Design review of a nanobody against an ASCH domain-containing protein

Target, an ASCH domain-containing protein from Elusimicrobiaceae: MNKLHLPLTYHWFDEIESGRKTCEYRRFTEGWSKRLSRLKKSDLVVFHRGYSSRTITRRIVNIRLVDGWNLPNEVYQFFGRPNESRFFEITFE

Starting nanobody, numbered sequentially along the chain: QVQLQESGGGLVQAGGSLRLSCAASGNTSSINIMGWYRQAPGKEREFVAAILRNGFPLYADSVKGRFTISRDNAKNTVYLQMNSLKPEDTAVYYCASNVRRYWGQGTQVTVSS

This is the structural model for those sequences.
């Protein structure tokens, strides 16, 4: 069984914990393709509230590639306005 | 080093289908993702589809529902099934691995109206 561990800011952790946020985004890079290639459908993602011991776990539903021009506005705040970049969209439940 | 060889391109009428293949050789254990980009004359090369080693497929919005990517890990080969082809799908299709690290030579797909 493989788990993807993602530390998040307190804000984004709390958004996932509440159910308001169901996707995470990462740049389309060799490093992320390697990390995501180790997962199976229905494997788990473990979110960490900062670097504290508090975690929540979600099941990975889907992974897709999205154009940087179509990202939610909140993602632009984190990554800046991406020019021609593509992102993995990791959907969980 | 990884080498990629495309095959399956050709001329097809609009509404038709075509299947591209990309065989990988060399250090194939280092490949985590393989896929396809395409470039039409006078346009930038654009992402079409890719598949992770674990089988997760990824598609550009323009081809989702019409194209299907699949992988045969034993043969280190990726296939792109292209259905409901349109003239705007006309391009040179390039196989790529590990995002954009390794490229094939390209195969021409021409969709006539």
């Amino acid at each position: 069984m493989n788990k993807l561990h993602l530390p998040l800011t307190y804000h984004w952790f709390d958004e996932i914990e509440s159910g308001r946020k169901t996707c995470e985004y990462r740049r389309f890079t060799e490093g992320w393709s390697k990390r995501l290639s180790r997962l199976k459908k229905s494997d788990l993602v473990v979110f960490h509230r900062g670097y504290s011991s508090r975690t929540i776990t979600r099941r990975i539903v889907n992974i897709r590639l999205v154009d940087g021009w179509n990202l939610p506005n909140e993602v632009y705040q984190f990554f800046g306005r991406p020019n021609e970049s593509r992102f993995f969209e990791i959907t969980f439940e | 080093q990884v080498q990629l060889q495309e095959s399956g391109g050709g001329l097809v009428q609009a509404g038709g289908s075509l299947r591209l293949s990309c065989a990988a050789s060399g250090n194939t254990s280092s490949i985590n993702i393989m896929g396809w980009y395409r470039q039409a004359p006078g346009k930038e090369r654009e992402f079409v589809a890719a598949i992770l080693r674990n089988g997760f497929p990824l598609y550009a919005d323009s081809v989702k529902g019409r194209f299907t990517i699949s992988r045969d890990n034993a043969k280190n080969t990726v296939y792109l099934q292209m259905n409901s082809l349109k003239p705007e799908d006309t391009a040179v299709y390039y196989c790529a691995s590990n995002v954009r690290r390794y490229w094939g030579q390209g195969t021409q797909v021409t969709v006539s109206s």

All structures and binding outcomes here were predicted by computer, not measured.

1. The first change was L58E in CDR2, where the binder's Leu58 lay against target Ile63, Arg64 and Leu65. When it was applied, predicted binding went down sharply from that of the parent, meaning the best design so far. The variant could not be placed reliably on the target. Although glutamate might have paired with target Arg64, the cost of putting a charge against a largely nonpolar stretch of strand probably dominated. The starting design remained the parent.

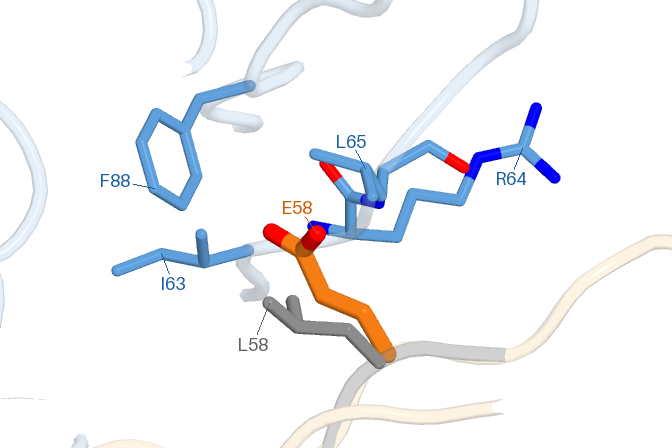
L58E is laid onto the parent's pose, with the old side chain in gray, the new one in orange and target Ile63, Arg64, Leu65 and Phe88 in blue. Dashes in these pictures mark polar contacts in a single prediction; the text counts only contacts that most of the models share.

2. I33V+N54D altered two loops. Binder Ile33 in CDR1 touched target Phe28 and Ser33, while binder Asn54 in CDR2 hydrogen-bonded to the backbone of target Leu36 and Leu39 and rested on Ser37 and Leu39. Versus the parent, the pair was predicted to bind far worse, and it was dropped. No dependable complex emerged. Aspartate lacks the amide that lets asparagine donate hydrogen bonds to backbone carbonyls, a plausible cause, but its effect could not be separated from that of the shorter valine.

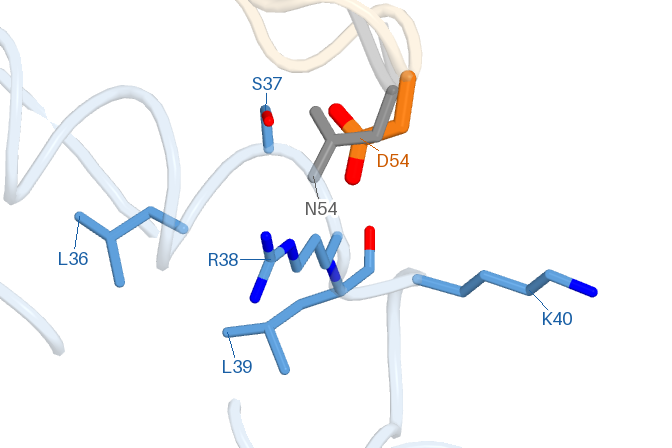
N54D is overlaid on the parent's pose beside target residues Leu36 to Lys40.

3. L52F enlarged a CDR2 residue that touched Ser33 on a target helix. With this change present, the binder's predicted hold loosened greatly, so Leu52 stayed. The variant found no convincing binding position, which suggested that a rigid aromatic ring did not fit where leucine had met the helix.

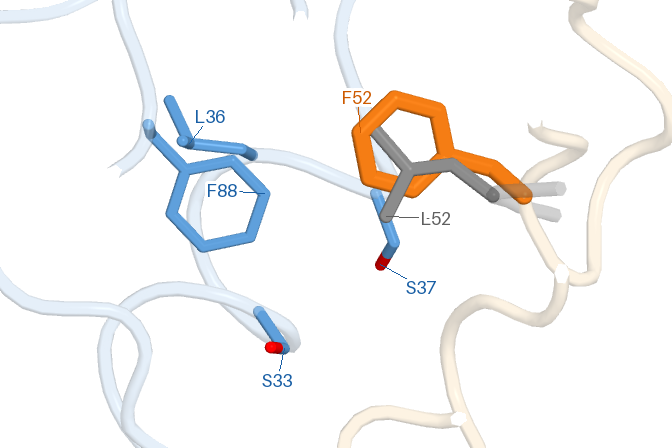
L52F is shown with target Ser33, Leu36, Ser37 and Phe88.

4. F56Y+R101L changed CDR2 and CDR3 together. Binder Phe56 rested on target Lys41 and Ile63, and binder Arg101 lay against target Glu30 and formed a salt bridge with it. Computed against the parent, the outcome was strongly negative for binding, and neither change was kept. The modelled complex was too uncertain to read. Leucine could not preserve the salt bridge, and the tyrosine hydroxyl may have been hard to accommodate, so either change or both could have been responsible.

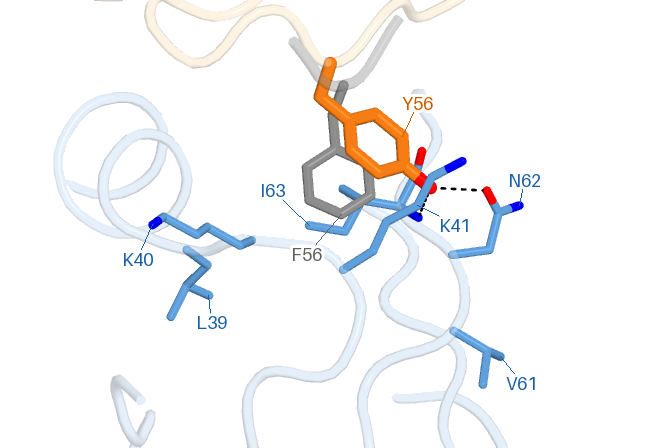
F56Y is shown among target Leu39, Lys40, Lys41, Val61, Asn62 and Ile63.

5. I33P put proline into CDR1, where isoleucine had contacted target Phe28 and Ser33. Predicted binding by this variant surpassed that of the parent, and it became the new parent. Proline kept both contacts. Next to it, binder Asn32 gained a hydrogen bond to the backbone of target Ser33 and lost contact with target Lys34, while binder Arg101 no longer packed against target Glu30. Since position 33 had the same partners as before, the benefit may have come from proline restricting the loop's shape.

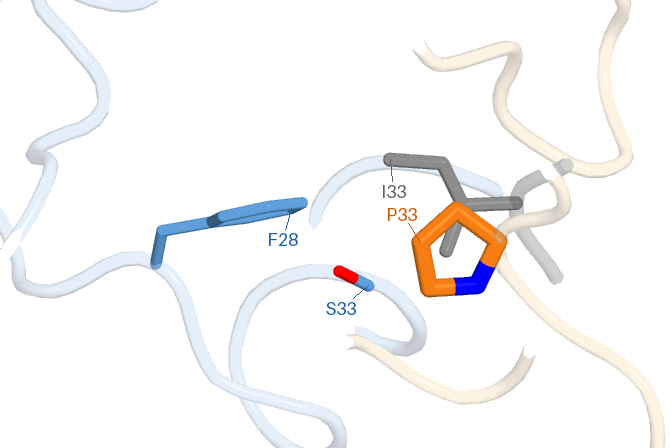
I33P is shown next to target Phe28 and Ser33.

6. P33S+L52A introduced two small side chains. In the parent, binder Pro33 touched target Phe28 and Ser33, and binder Leu52 touched target Ser33 and Leu36. Relative to the parent, the pair made the predicted interaction much weaker and was discarded. There was no trustworthy pose to inspect. Alanine probably left a gap against the helix and serine may have made CDR1 more flexible, but this step did not distinguish the two effects.

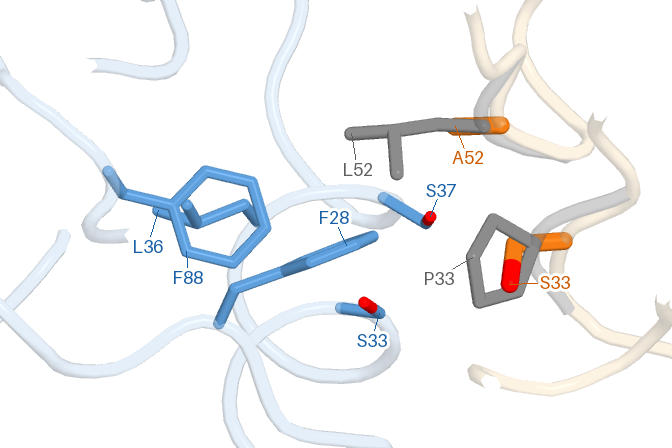
P33S+L52A is superimposed on the parent's pose near target Phe28, Ser33, Leu36, Ser37 and Phe88.

7. N54G removed a CDR2 side chain that, in this parent, lay on target Ser37 and hydrogen-bonded to the backbone of target Leu36, Ser37 and Leu39. When it was applied, predicted binding went up markedly, and N54G was carried forward with I33P. The backbones of binder Arg53 and Gly54 now both hydrogen-bonded to the backbone of target Ser37. Binder Asn32 exchanged its hydrogen bond to that serine for a packing contact, and the binder's framework residue Phe47 reached target Phe28. Binder Pro33 lost contact with target Phe28, as did binder Leu52 with target Ser33. Glycine's small size and conformational freedom probably let the loop settle against the end of the helix, where backbone pairing repaid the lost side-chain bonds.

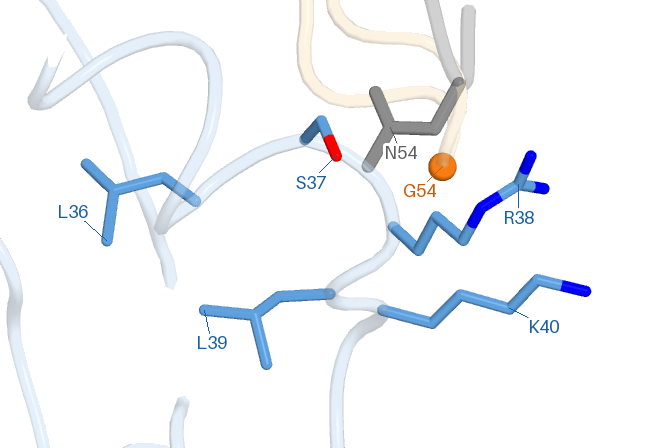
N54G is shown beside the target segment from Leu36 to Lys40.

8. N32F replaced the CDR1 asparagine that hydrogen-bonded to the backbone of target Ser33 and leaned on target Ser37. Versus the parent, the variant was predicted to bind worse and was not kept. The ring only grazed target Ser37. Binder Pro33, Leu52 and Arg53 made new contacts with that serine, but binder Leu52, Asn98 and Val99 lost touch with target Leu36, Glu30 and Phe28, respectively. In this parent, phenylalanine seemed to give up a hydrogen bond without finding a surface to cover in return.

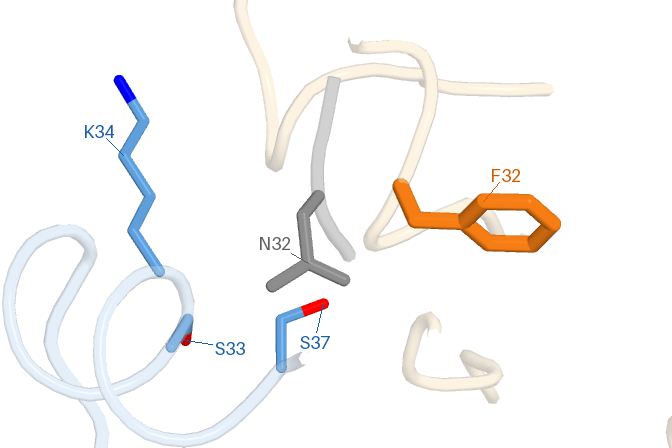
N32F is shown with target Ser33, Lys34 and Ser37.

9. P33T+V99L combined changes in CDR1 and CDR3. Binder Pro33 sat against target Ser33, and binder Val99 against target Phe28, Thr29 and Glu30. With both changes present, the binder's predicted hold tightened, and this variant, still carrying Gly54, became the parent. Binder Leu99 covered target Phe28, Thr29 and Ser33, whereas binder Thr33 scarcely reached that serine. Binder Asn32 lost its hydrogen bond to the target backbone but regained target Lys34, binder Leu52 added target Ser37, and binder Asn98 left target Glu30. The longer leucine may have filled the space beside the helix better, although neither change was tested alone.

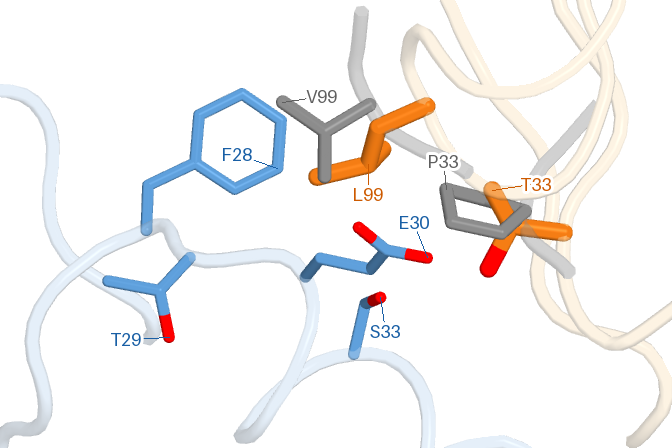
P33T+V99L is shown with target Phe28, Thr29, Glu30 and Ser33.

10. G54S+F56M made two changes within CDR2. Binder Gly54 shared a backbone hydrogen bond with target Ser37, and binder Phe56 nestled among target Leu39, Lys40, Lys41, Ile60, Asn62 and Ile63. The computed outcome against the parent was heavily negative for binding, and the pair was rejected. Serine kept the backbone bond, touched target Arg38 and Leu39, and hydrogen-bonded to the Leu39 backbone. Binder Arg53, Asn98 and Arg100 also gained contacts. Methionine, however, missed target Leu39 and Ile60, and binder Leu52 lost target Leu36. The lost hydrophobic packing may have outweighed the polar gains, or serine may have strained a turn suited to glycine.

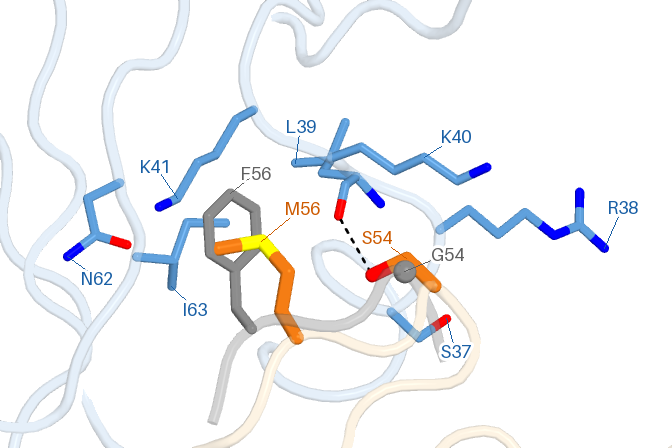
G54S+F56M is shown with target Ser37 to Lys41, Asn62 and Ile63.

11. N32F was tried again, now in a parent carrying Thr33 and Leu99, where binder Asn32 rested on target Lys34 and Ser37. Predicted binding by the variant resembled that of the parent, which was retained. This time the ring lay along target Glu30, Ser33, Lys34 and Ser37, and binder Leu99 also reached Glu30. Unlike in step 8, the asparagine had no hydrogen bond to lose, which may explain why the same change was tolerated. The broader contact nevertheless brought no clear benefit.

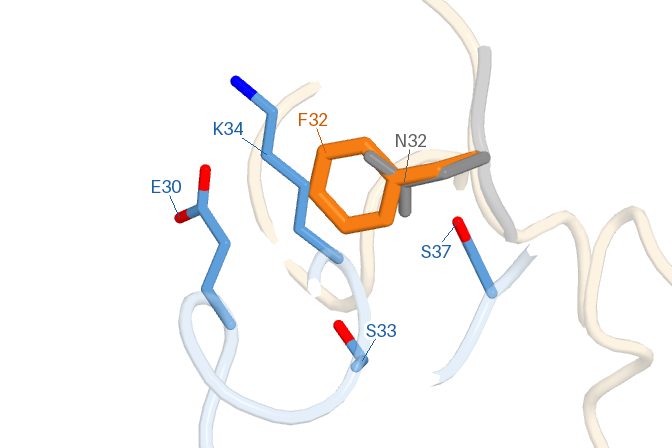
N32F is shown alongside target Glu30, Ser33, Lys34 and Ser37.

12. P57M replaced the CDR2 proline between binder Phe56 and Leu58, which only brushed target Ile63 and Arg64. Relative to the parent, it made the modelled interaction neither stronger nor weaker, and it was not adopted. Methionine made only glancing contact with target Ile63. Binder Leu58 picked up target Phe28, while binder Phe47 lost target Arg86. Position 57 appeared to contribute little through its side chain.

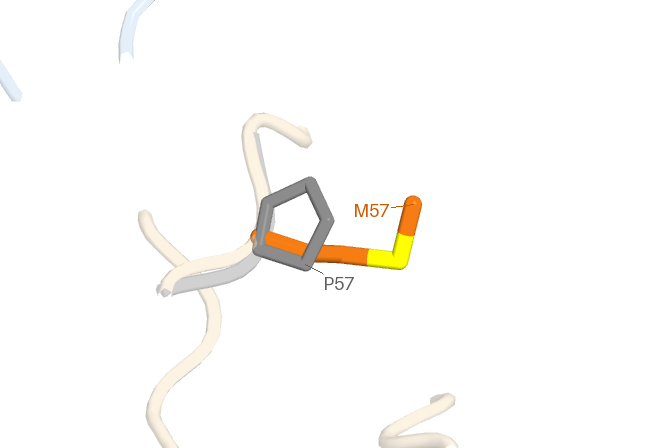
P57M is shown with no target residue close enough to be drawn.

13. L58Y put an aromatic residue where binder Leu58 fitted against target Arg64, Leu65 and Phe88. When it was applied, predicted binding fell steeply, and leucine was retained. No reliable arrangement of the two proteins was found. Taken with L58E, this suggested a site that needed a nonpolar side chain of moderate size, with glutamate too polar and tyrosine probably too bulky.

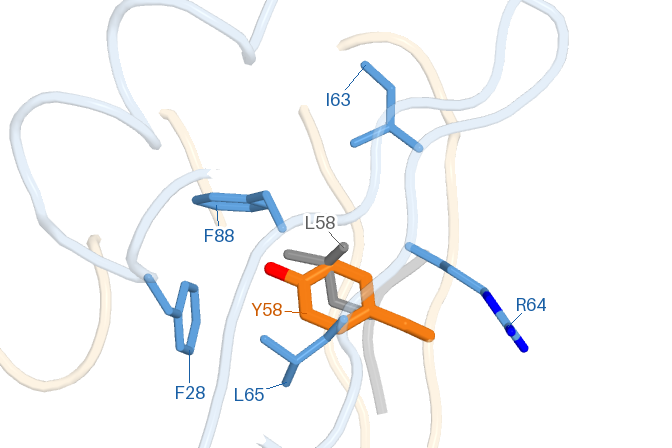
L58Y is shown with target Phe28, Ile63, Arg64, Leu65 and Phe88.

14. P57L returned to binder Pro57 and its marginal contact with target Ile63 and Arg64. Versus the parent, the variant was predicted to bind about equally well, so proline stayed. Leucine skimmed the same target residues, while binder Phe47 lost target Arg86 and binder Leu52 lost target Leu36. As with methionine, the side chain probably lay too far from the target to matter much.

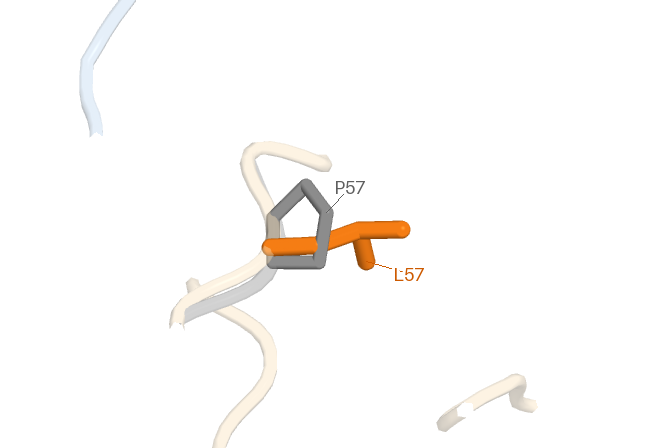
P57L is shown in close-up, with no target residue within drawing distance.

15. T28V changed a CDR1 threonine that had no persistent contact with the target. With valine present, the binder's predicted grip held about steady, and the parent was left unchanged. Valine found no lasting partner either, as might be expected for a swap of similarly shaped residues outside the interface.

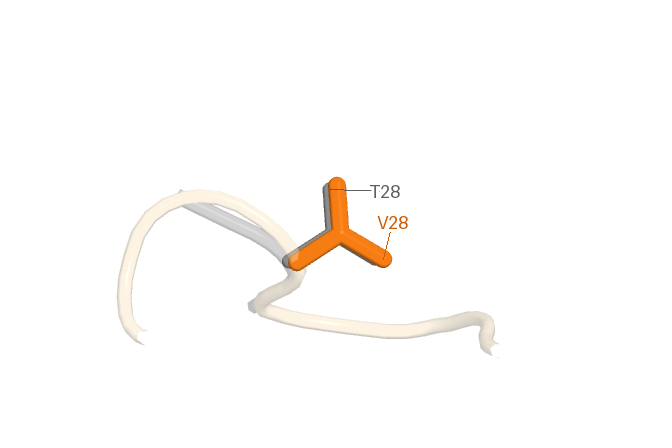
T28V is shown without target residues, none being near enough to draw.

16. T33N replaced binder Thr33, which made only faint contact with target Ser33. Computed against the parent, the outcome was essentially flat for binding, and threonine was kept. Asparagine formed a hydrogen bond to target Ser33, while binder Arg53 stopped packing against target Arg38. The new bond may have done little more than replace bonds to water, or the lost contact may have offset it.

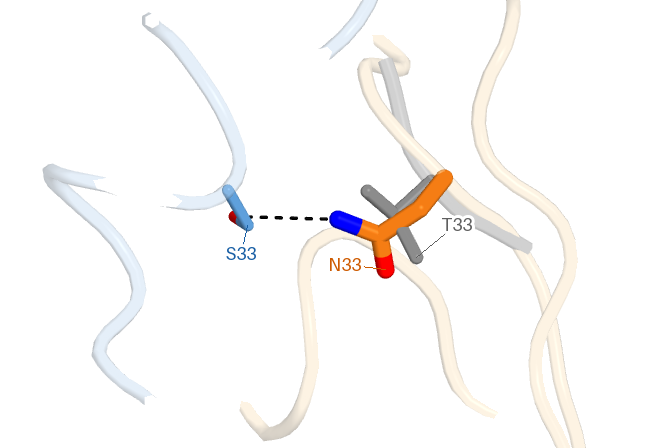
T33N is shown next to target Ser33.

The best design overall came from step 9. It differed from the start by I33T+N54G+V99L, was predicted to bind far better, and had a confidently modelled interface.

Final nanobody: QVQLQESGGGLVQAGGSLRLSCAASGNTSSINTMGWYRQAPGKEREFVAAILRGGFPLYADSVKGRFTISRDNAKNTVYLQMNSLKPEDTAVYYCASNLRRYWGQGTQVTVSS

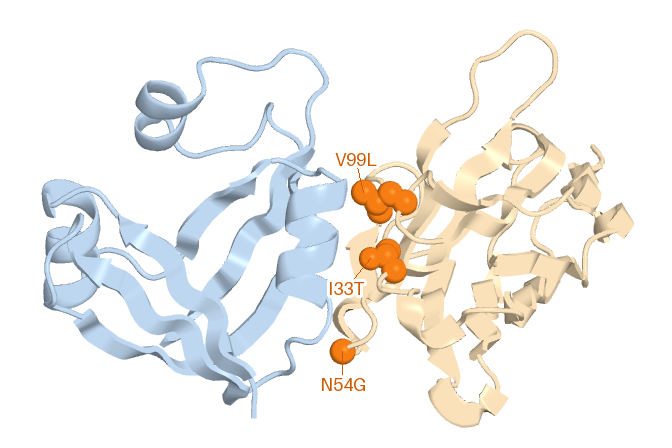
The whole final complex is shown with the target in pale blue, the binder in pale orange and the side chains that differ from the start as orange spheres.

The predictions favored a binder anchored by CDR2. The clearest gain came from glycine at 54, with the backbones of binder Arg53 and Gly54 bonded to that of target Ser37. Around it, the favored side chains were hydrophobic: leucine at 52 against target Leu36 and Ser37, phenylalanine at 56 between the target's Leu39 to Lys41 loop and its Ile60 to Ile63 strand, and leucine at 58 on target Arg64, Leu65 and Phe88. Binder Phe47 and Leu99 extended this surface over target Phe28, and binder Arg101 supplied a positive charge for target Glu30. The evidence for binder Phe56, Leu99 and Arg101 came only from paired changes, and Phe47 was never varied.

The predictions argued against phenylalanine at binder position 52 and against glutamate or tyrosine at 58. Pairs that shrank Leu52, replaced Phe56 or put aspartate or serine at 54 also fared very poorly. Binder positions 28 and 57 tolerated what was tried, position 33 accommodated proline, threonine or asparagine in the parents tested, and the effect of phenylalanine at 32 depended on the surrounding sequence. Added contacts alone did not ensure better predicted binding, which seemed to depend more on a close backbone fit and well-sized hydrophobic side chains in CDR2.